Client: What surface of the target does this minibinder cover?

Consultant: The target is an S16 family serine protease from Gammaproteobacteria, possibly a single domain of it. The surface of interest lies toward the end of the chain, where short helices and loops sit beside a strand. Every structure and binding outcome we discuss is computed, and none is measured.

Client: Here is the target: MLDKRPLAALIANCSTLLGKPMQESMVVLGSMTLGGVLHPVQDLAGSMQVALEAGATKILIPMASATDIPTVPAETFTKFQVSFYSDPVDAVYKALGVS

And here is the 71-residue starting binder: SLWDYFSAFMGDKSIPDEAKEVAFDYMNLASHGKLTEKNRKETIAKLRKIQKEKGIKSEAFKRFVDYIEAQ

This is the structural model for those sequences.
């Protein structure tokens, strides 16, 4: 399983630098290598279910996981405001709500 | 159902990510009761523009657009 710490660290660092907190009740799925390569979620439906049980209402998913959307139960999907990210900078902006 | 058309759209690897983001935004609006005639028509226009620009021939693409246009 790829380590999620590089992406989380990037978001946390940018949150500090920009003075903007991560959006409330948001979970960011997916992982990134230290070289910045994004990887899809290994078990999208399972990860969304865990996030839901943890109280998340907003979820950010790597675009590479888009083809796995049919595996997600509709009732699970509809409980979130779901967004995609295509690169690490995109993930940061969406996690921090910068538009 | 709308979900069935959306799922087929998202699962089709021949559909470019740009179009998948547009369809996903539409589903977010629909799921949260924020869908309006204006944003439905805007979604259709965006998808058709991408279809022409990228030469998309996917049946799943056509079915999704036709379904939301008929709403």
């Amino acid at each position: 399983m790829l380590d999620k710490r590089p992406l989380a660290a990037l978001i946390a660092n940018c949150s500090t630098l920009l003075g903007k907190p991560m959006q409330e009740s948001m979970v960011v799925l997916g992982s990134m290598t230290l070289g910045g390569v994004l990887h899809p979620v290994q078990d999208l439906a399972g990860s969304m279910q865990v996030a839901l049980e943890a109280g998340a209402t907003k979820i950010l998913i790597p675009m590479a996981s888009a083809t796995d959307i049919p595996t997600v139960p509709a009732e699970t999907f509809t409980k979130f405001q779901v967004s995609f990210y295509s690169d690490p900078v995109d993930a940061v902006y969406k996690a921090l709500g910068v538009s | 159902s709308l979900w069935d058309y959306f799922s087929a759209f998202m699962g089709d690897k021949s559909i470019p990510d740009e179009a998948k983001e547009v369809a996903f935004d539409y589903m977010n609006l629909a799921s949260h009761g924020k869908l309006t005639e204006k944003n439905r028509k805007e979604t259709i226009a965006k998808l058709r523009k991408i279809q022409k620009e990228k030469g998309i021939k996917s049946e799943a693409f056509k079915r999704f657009v036709d379904y939301i246009e008929a709403q």

Each change is made on the best design so far, the baseline. Tell me whether N28S affects binding.

Consultant: It seems to: predicted binding weakens. Binder Asn28, in helix 2, becomes a shorter polar residue. Neither version settles into a reliable position on the target, so contacts cannot explain the difference. Asn28 stays.

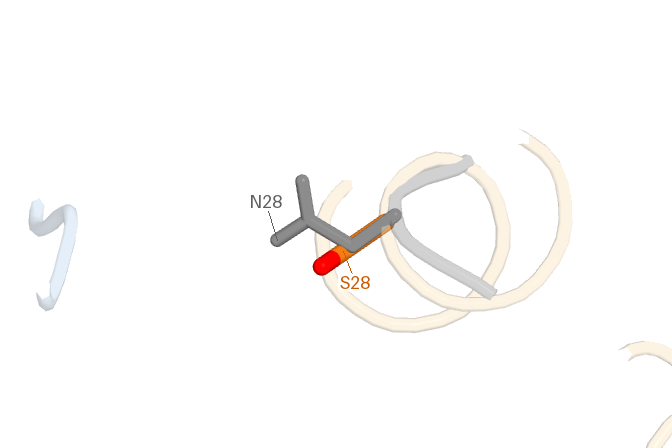
N28S, with the old binder laid onto the new pose and the old side chain gray, the new orange; target residues, otherwise blue, are too distant to draw. These views use one predicted model apiece and draw its polar contacts as dashes; a bond that most other predictions lack is treated as absent in the text.

Client: Identify the impact of E21L on binding strength.

Consultant: Predicted strength decreases. The change trades an acid for a hydrophobic side chain in the binder's helix 2, but again neither design docks convincingly, leaving the cause unclear. Glu21 stays.

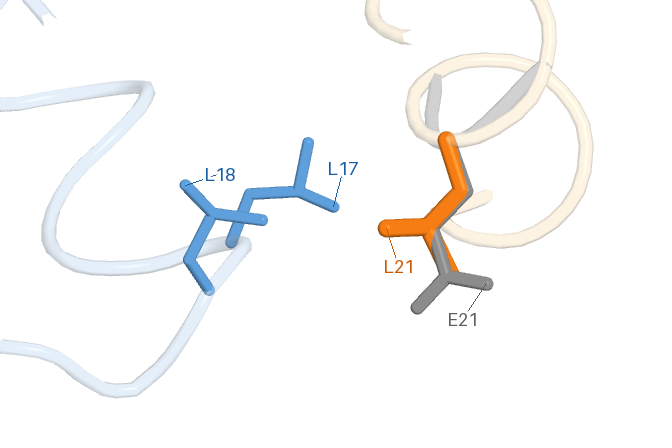
E21L with target Leu17 and Leu18, the old binder laid onto the new pose.

Client: Suppose M27H were present. Would this be a poorer binder?

Consultant: No, a better one in the prediction. With Met27 the binder has no dependable placement; now it has one, with His27 of helix 2 against target Phe77. Ring-to-ring contact may help locate it. This mutant becomes the baseline.

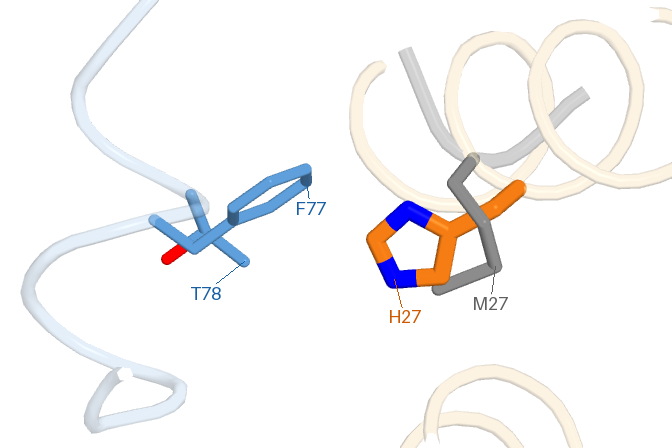
M27H with target Phe77 and Thr78.

Client: Does S7T affect how it binds?

Consultant: Apparently so: modelled binding weakens. Serine and threonine at this helix 1 position both rest on target Pro70, but binder Trp3 loses contact with target Ile69. The added methyl may nudge the helix out of place. Ser7 stays.

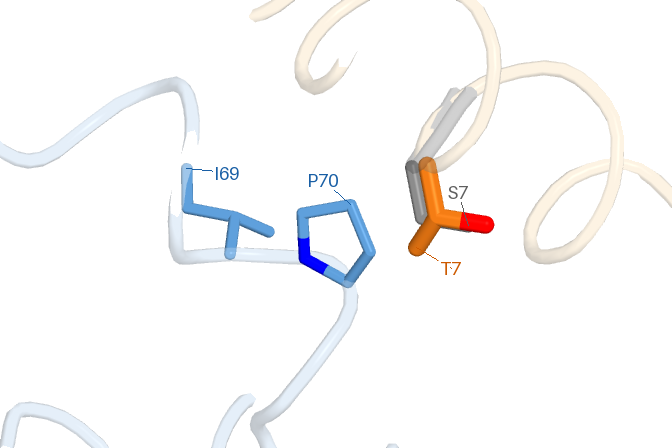
S7T with target Ile69 and Pro70.

Client: What is the impact of F24W?

Consultant: Computed binding strength decreases. Binder Phe24, in helix 2, lies against target Phe77, Val82 and Phe84. Tryptophan keeps those contacts and adds a hydrogen bond to the Val82 backbone, so its bulk perhaps costs more than the bond repays. The change is dropped.

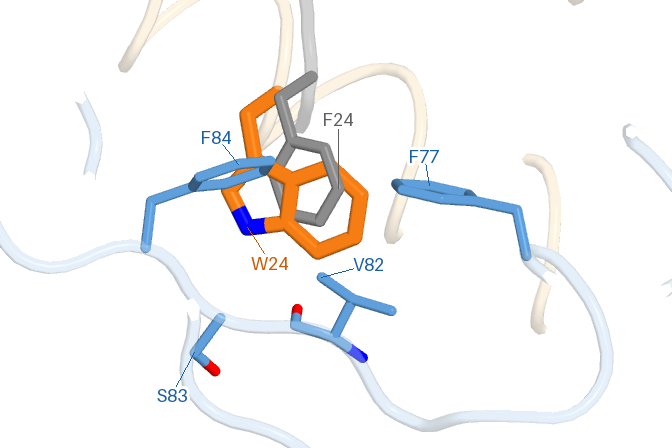
F24W with target Phe77, Val82, Ser83 and Phe84.

Client: Would W3Y make it a poorer binder?

Consultant: No, it is predicted to be better. Binder Trp3, in helix 1, touches target Ile69, Ala74 and Phe77. Tyrosine keeps these, adds Pro73 and hydrogen-bonds to the backbone of Ile69 and Val72. Its hydroxyl plausibly anchors a ring already suited to these nonpolar neighbours. Binder Phe6 and Met10 also gain contact with target Ile69 and Ala66, respectively. Tyr3 joins His27 in the baseline.

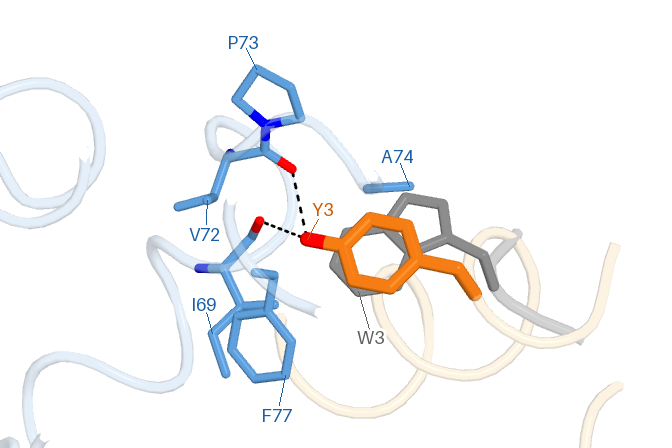
W3Y with target Ile69, Val72, Pro73, Ala74 and Phe77.

Client: Tell me whether G11R affects binding.

Consultant: It seems to: predicted binding weakens sharply. Binder Gly11, in helix 1, just grazes target Ala66, Thr67 and Pro70, and with arginine the binder has no reliable placement. There is probably too little room for a long, charged side chain. Gly11 stays.

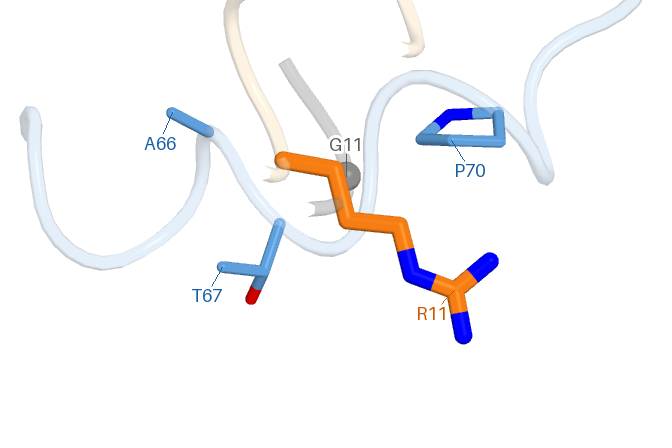
G11R with target Ala66, Thr67 and Pro70.

Client: Identify the impact of Y3R.

Consultant: Predicted strength falls steeply. Binder Tyr3 supplies ring packing and hydrogen bonds to the target backbone, whereas the mutant no longer docks convincingly. Arginine can donate hydrogen bonds too, but its broad, charged tip may fit this spot poorly. Tyr3 stays.

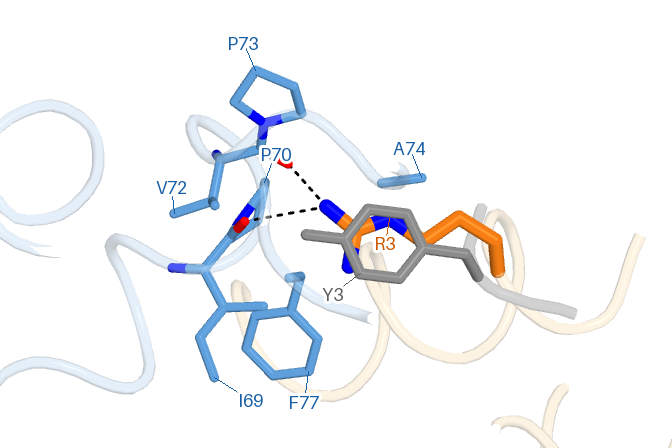
Y3R with target Ile69, Pro70, Val72, Pro73, Ala74 and Phe77.

Client: Suppose D17N were present. Would binding suffer?

Consultant: No, it is modelled as about as good as before. Both side chains, early in the binder's helix 2, lean on target Met63, which suggests that this contact needs no negative charge. The baseline keeps Asp17.

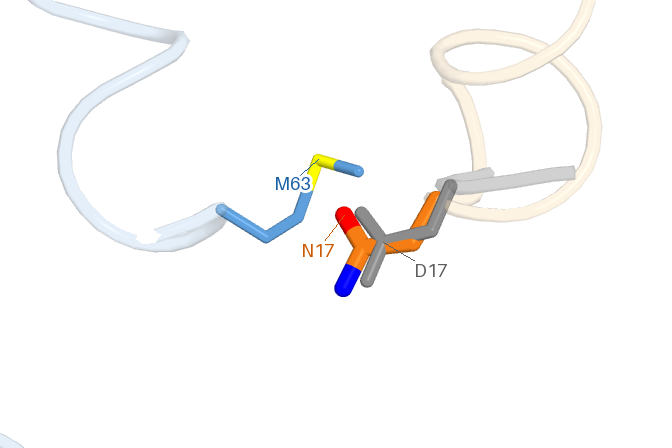
D17N with target Met63.

Client: Does K34N affect binding?

Consultant: It doesn't appear to in the prediction. Binder Lys34 sits in a loop, and neither it nor asparagine holds a lasting contact with the target. Lys34 stays.

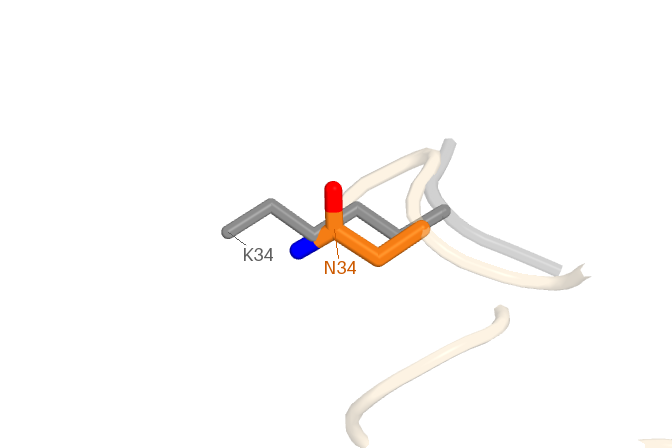
K34N, with no target residue near enough to draw.

Client: What does E21Q do to binding strength?

Consultant: Computed strength is essentially unaffected. Binder Glu21 rests against target Met63, while the similarly sized but neutral glutamine only brushes Met63 and Phe84. The charge seems dispensable, though the baseline keeps Glu21.

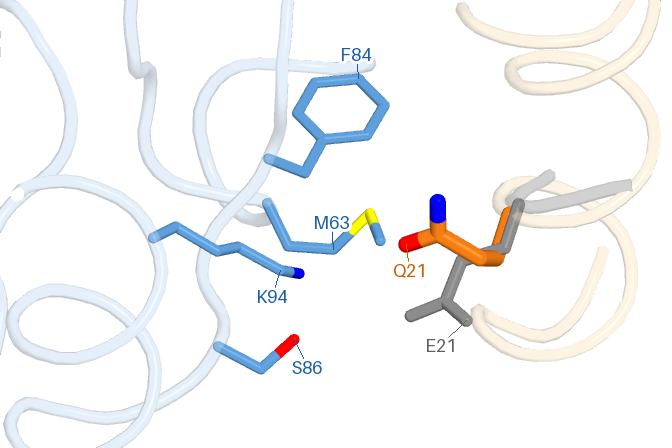
E21Q with target Met63, Phe84, Ser86 and Lys94.

Client: With Y3M, would this be a poorer binder?

Consultant: Yes, a far poorer one by prediction, with no trustworthy position on the target. Methionine is hydrophobic, but its side chain cannot donate the hydrogen bonds that binder Tyr3 offers the backbone at target Ile69 and Val72. That loss, together with the ring's, may explain it. Tyr3 stays.

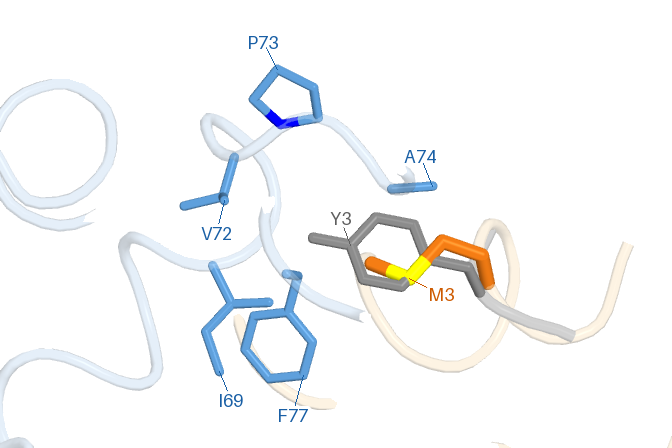
Y3M laid onto the earlier design's pose, with target Ile69, Val72, Pro73, Ala74 and Phe77.

Client: Tell me whether F24L affects binding.

Consultant: It seems to: predicted binding improves greatly. In the current baseline, binder Phe24 touches target Val82, Ser83 and Phe84, and so does leucine. The gains come elsewhere: binder Tyr3 reaches target Val72, binder Glu21 reaches target Phe84, and binder Asn28 reaches target Gln81, although binder Phe6 leaves target Ile69. A smaller side chain may let helix 2 settle against the strand, which would also fit tryptophan's poor showing. Leu24 enters the baseline.

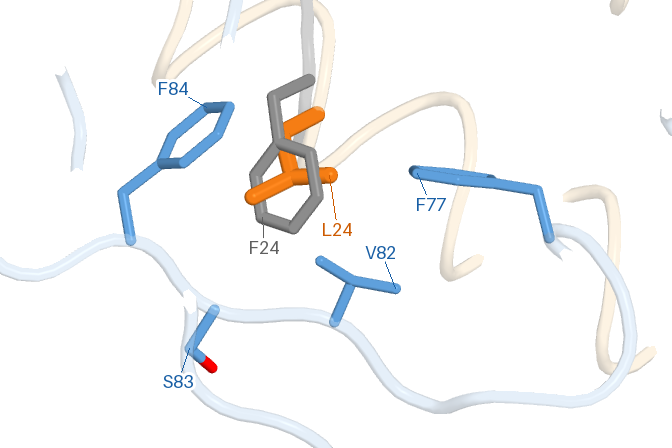
F24L with target Phe77, Val82, Ser83 and Phe84.

Client: Identify the impact of L24V.

Consultant: Predicted strength is about the same. Valine keeps target Val82 and Phe84 but gives up Ser83. Binder His27 gains target Thr78, while binder Tyr3 and Ser7 lose target Pro73 and Ile69, respectively. A still smaller aliphatic side chain seems adequate, but Leu24 stays.

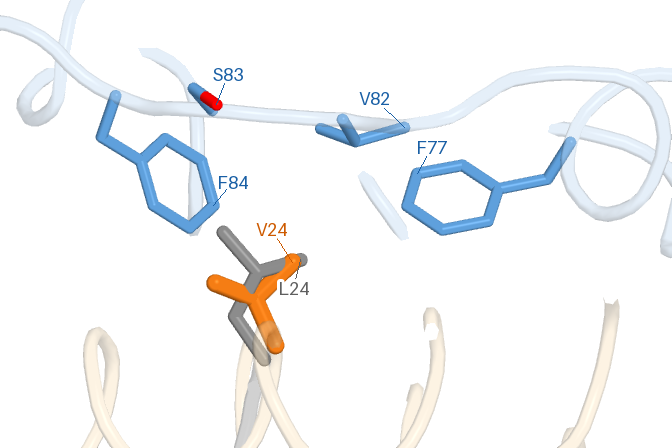
L24V with target Phe77, Val82, Ser83 and Phe84.

Client: Suppose K13R were present. Would binding be poorer?

Consultant: No, it is expected to be about as good. Binder Lys13, in a loop, lies against target Thr67. Arginine keeps the charge but only skims that residue, and binder Tyr3 loses target Pro73. Neither contact looks decisive. Lys13 stays.

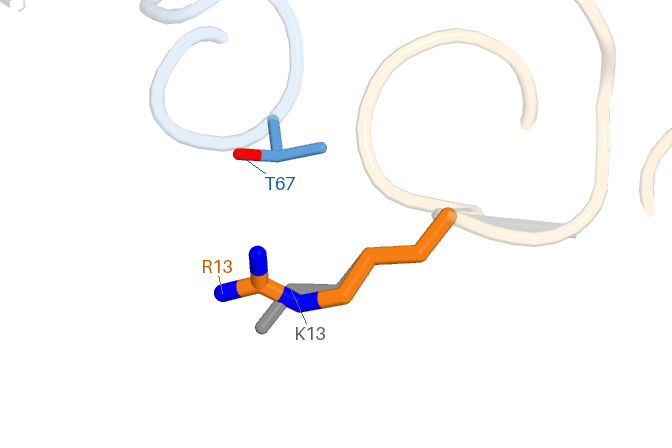
K13R with target Thr67.

Client: Does L24I affect binding?

Consultant: Not appreciably, as modelled. Isoleucine exchanges target Ser83 for Phe77 while holding Val82 and Phe84. Binder His27 gains target Thr78, binder Tyr3 loses packing against target Val72 and Pro73, and binder Ser7 loses target Ile69. Compact hydrophobic character seems to matter more here than exact branching. Leu24 remains.

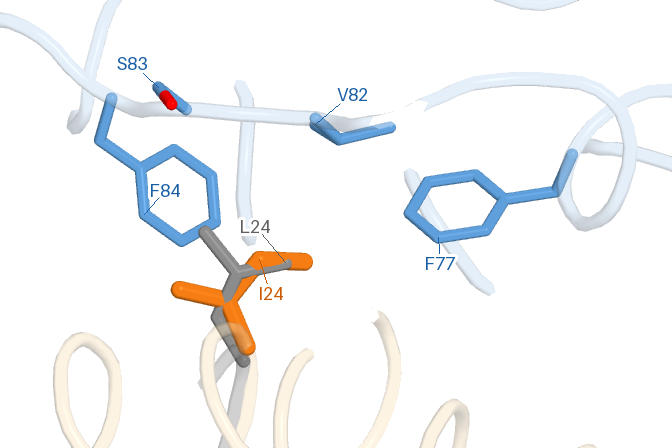
L24I with target Phe77, Val82, Ser83 and Phe84.

Client: What is the impact of G11A?

Consultant: Computed binding strength hardly moves. Where glycine only grazes the surface, alanine's methyl rests on target Pro70. Binder Phe6 and Ser31 gain target Ile69 and Thr78, while binder Tyr3 and His32 lose target Pro73 and Gln81, respectively. There is apparently room for a methyl, unlike the earlier arginine. Gly11 stays.

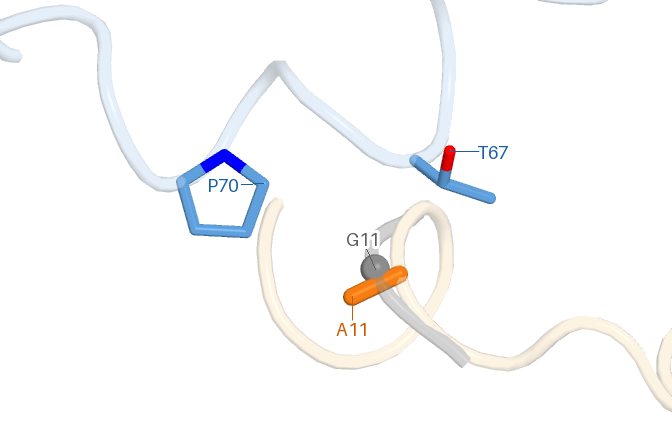
G11A with target Thr67 and Pro70.

Client: Would Y3K make it a poorer binder?

Consultant: No, it is predicted to be about as good. Lysine keeps tyrosine's hydrogen bonds to the backbone of target Ile69 and Val72, though its packing shrinks to Ala74 and Phe77. Its slender chain and terminal amine may stand in for the ring and hydroxyl. This baseline has Leu24, however, while the arginine and methionine mutants have Phe24, so they are not directly comparable. Tyr3 stays.

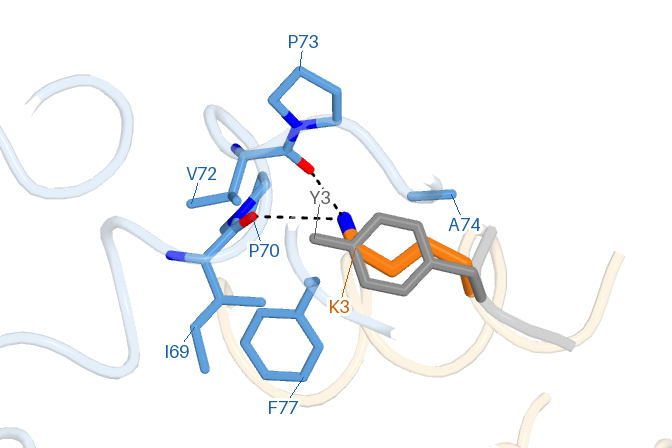
Y3K with target Ile69, Pro70, Val72, Pro73, Ala74 and Phe77.

Client: Tell me whether E59K affects binding.

Consultant: It doesn't appear to: predicted binding is about level. The change reverses a charge in the binder's helix 4, where neither side chain consistently meets the target. Glu59 stays.

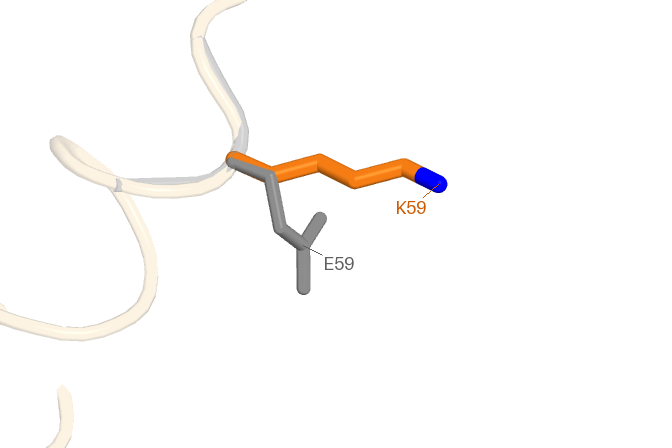
E59K, with no target residue near enough to draw.

Client: Which design comes out best overall?

Consultant: The one carrying W3Y/F24L/M27H, which is predicted to bind far better than the start, through a well-defined interface. Its sequence is: SLYDYFSAFMGDKSIPDEAKEVALDYHNLASHGKLTEKNRKETIAKLRKIQKEKGIKSEAFKRFVDYIEAQ

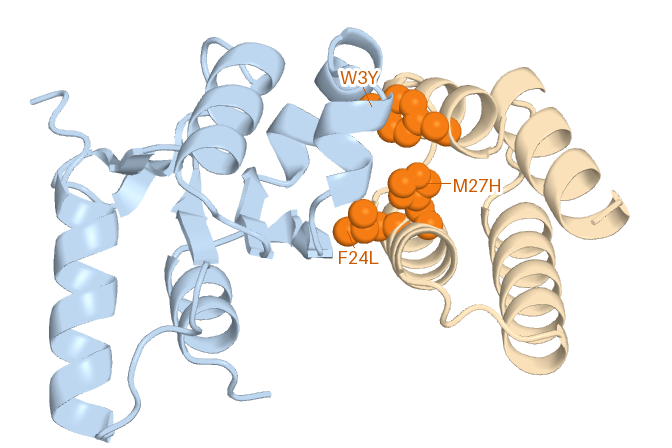
The whole final complex, with the target pale blue, the binder pale orange and the side chains of W3Y/F24L/M27H as orange spheres.

Client: So what does this target want from a binder?

Consultant: The predictions favor two helices covering a largely nonpolar patch around target Ile69, Phe77, Val82 and Phe84. At binder position 3, they favor a side chain that packs against target Ala74 and Phe77 while hydrogen-bonding to the backbone of Ile69 and Val72. Tyrosine does this, as does lysine in the Leu24 design. At binder position 24 they favor a compact aliphatic residue against the strand, whether leucine, valine or isoleucine, and at 27, histidine over methionine beside target Phe77.

Binder Phe6, Ser7 and Met10 extend the packing, and binder Asn28 hydrogen-bonds to the backbone of target Val82, though what these positions need is less well explored. Negative charge at binder positions 17 and 21 seems optional.

On the binder, the predictions argue against aromatic bulk at 24, threonine at 7, arginine or methionine at 3, and arginine at 11, where glycine or alanine fits beside target Pro70.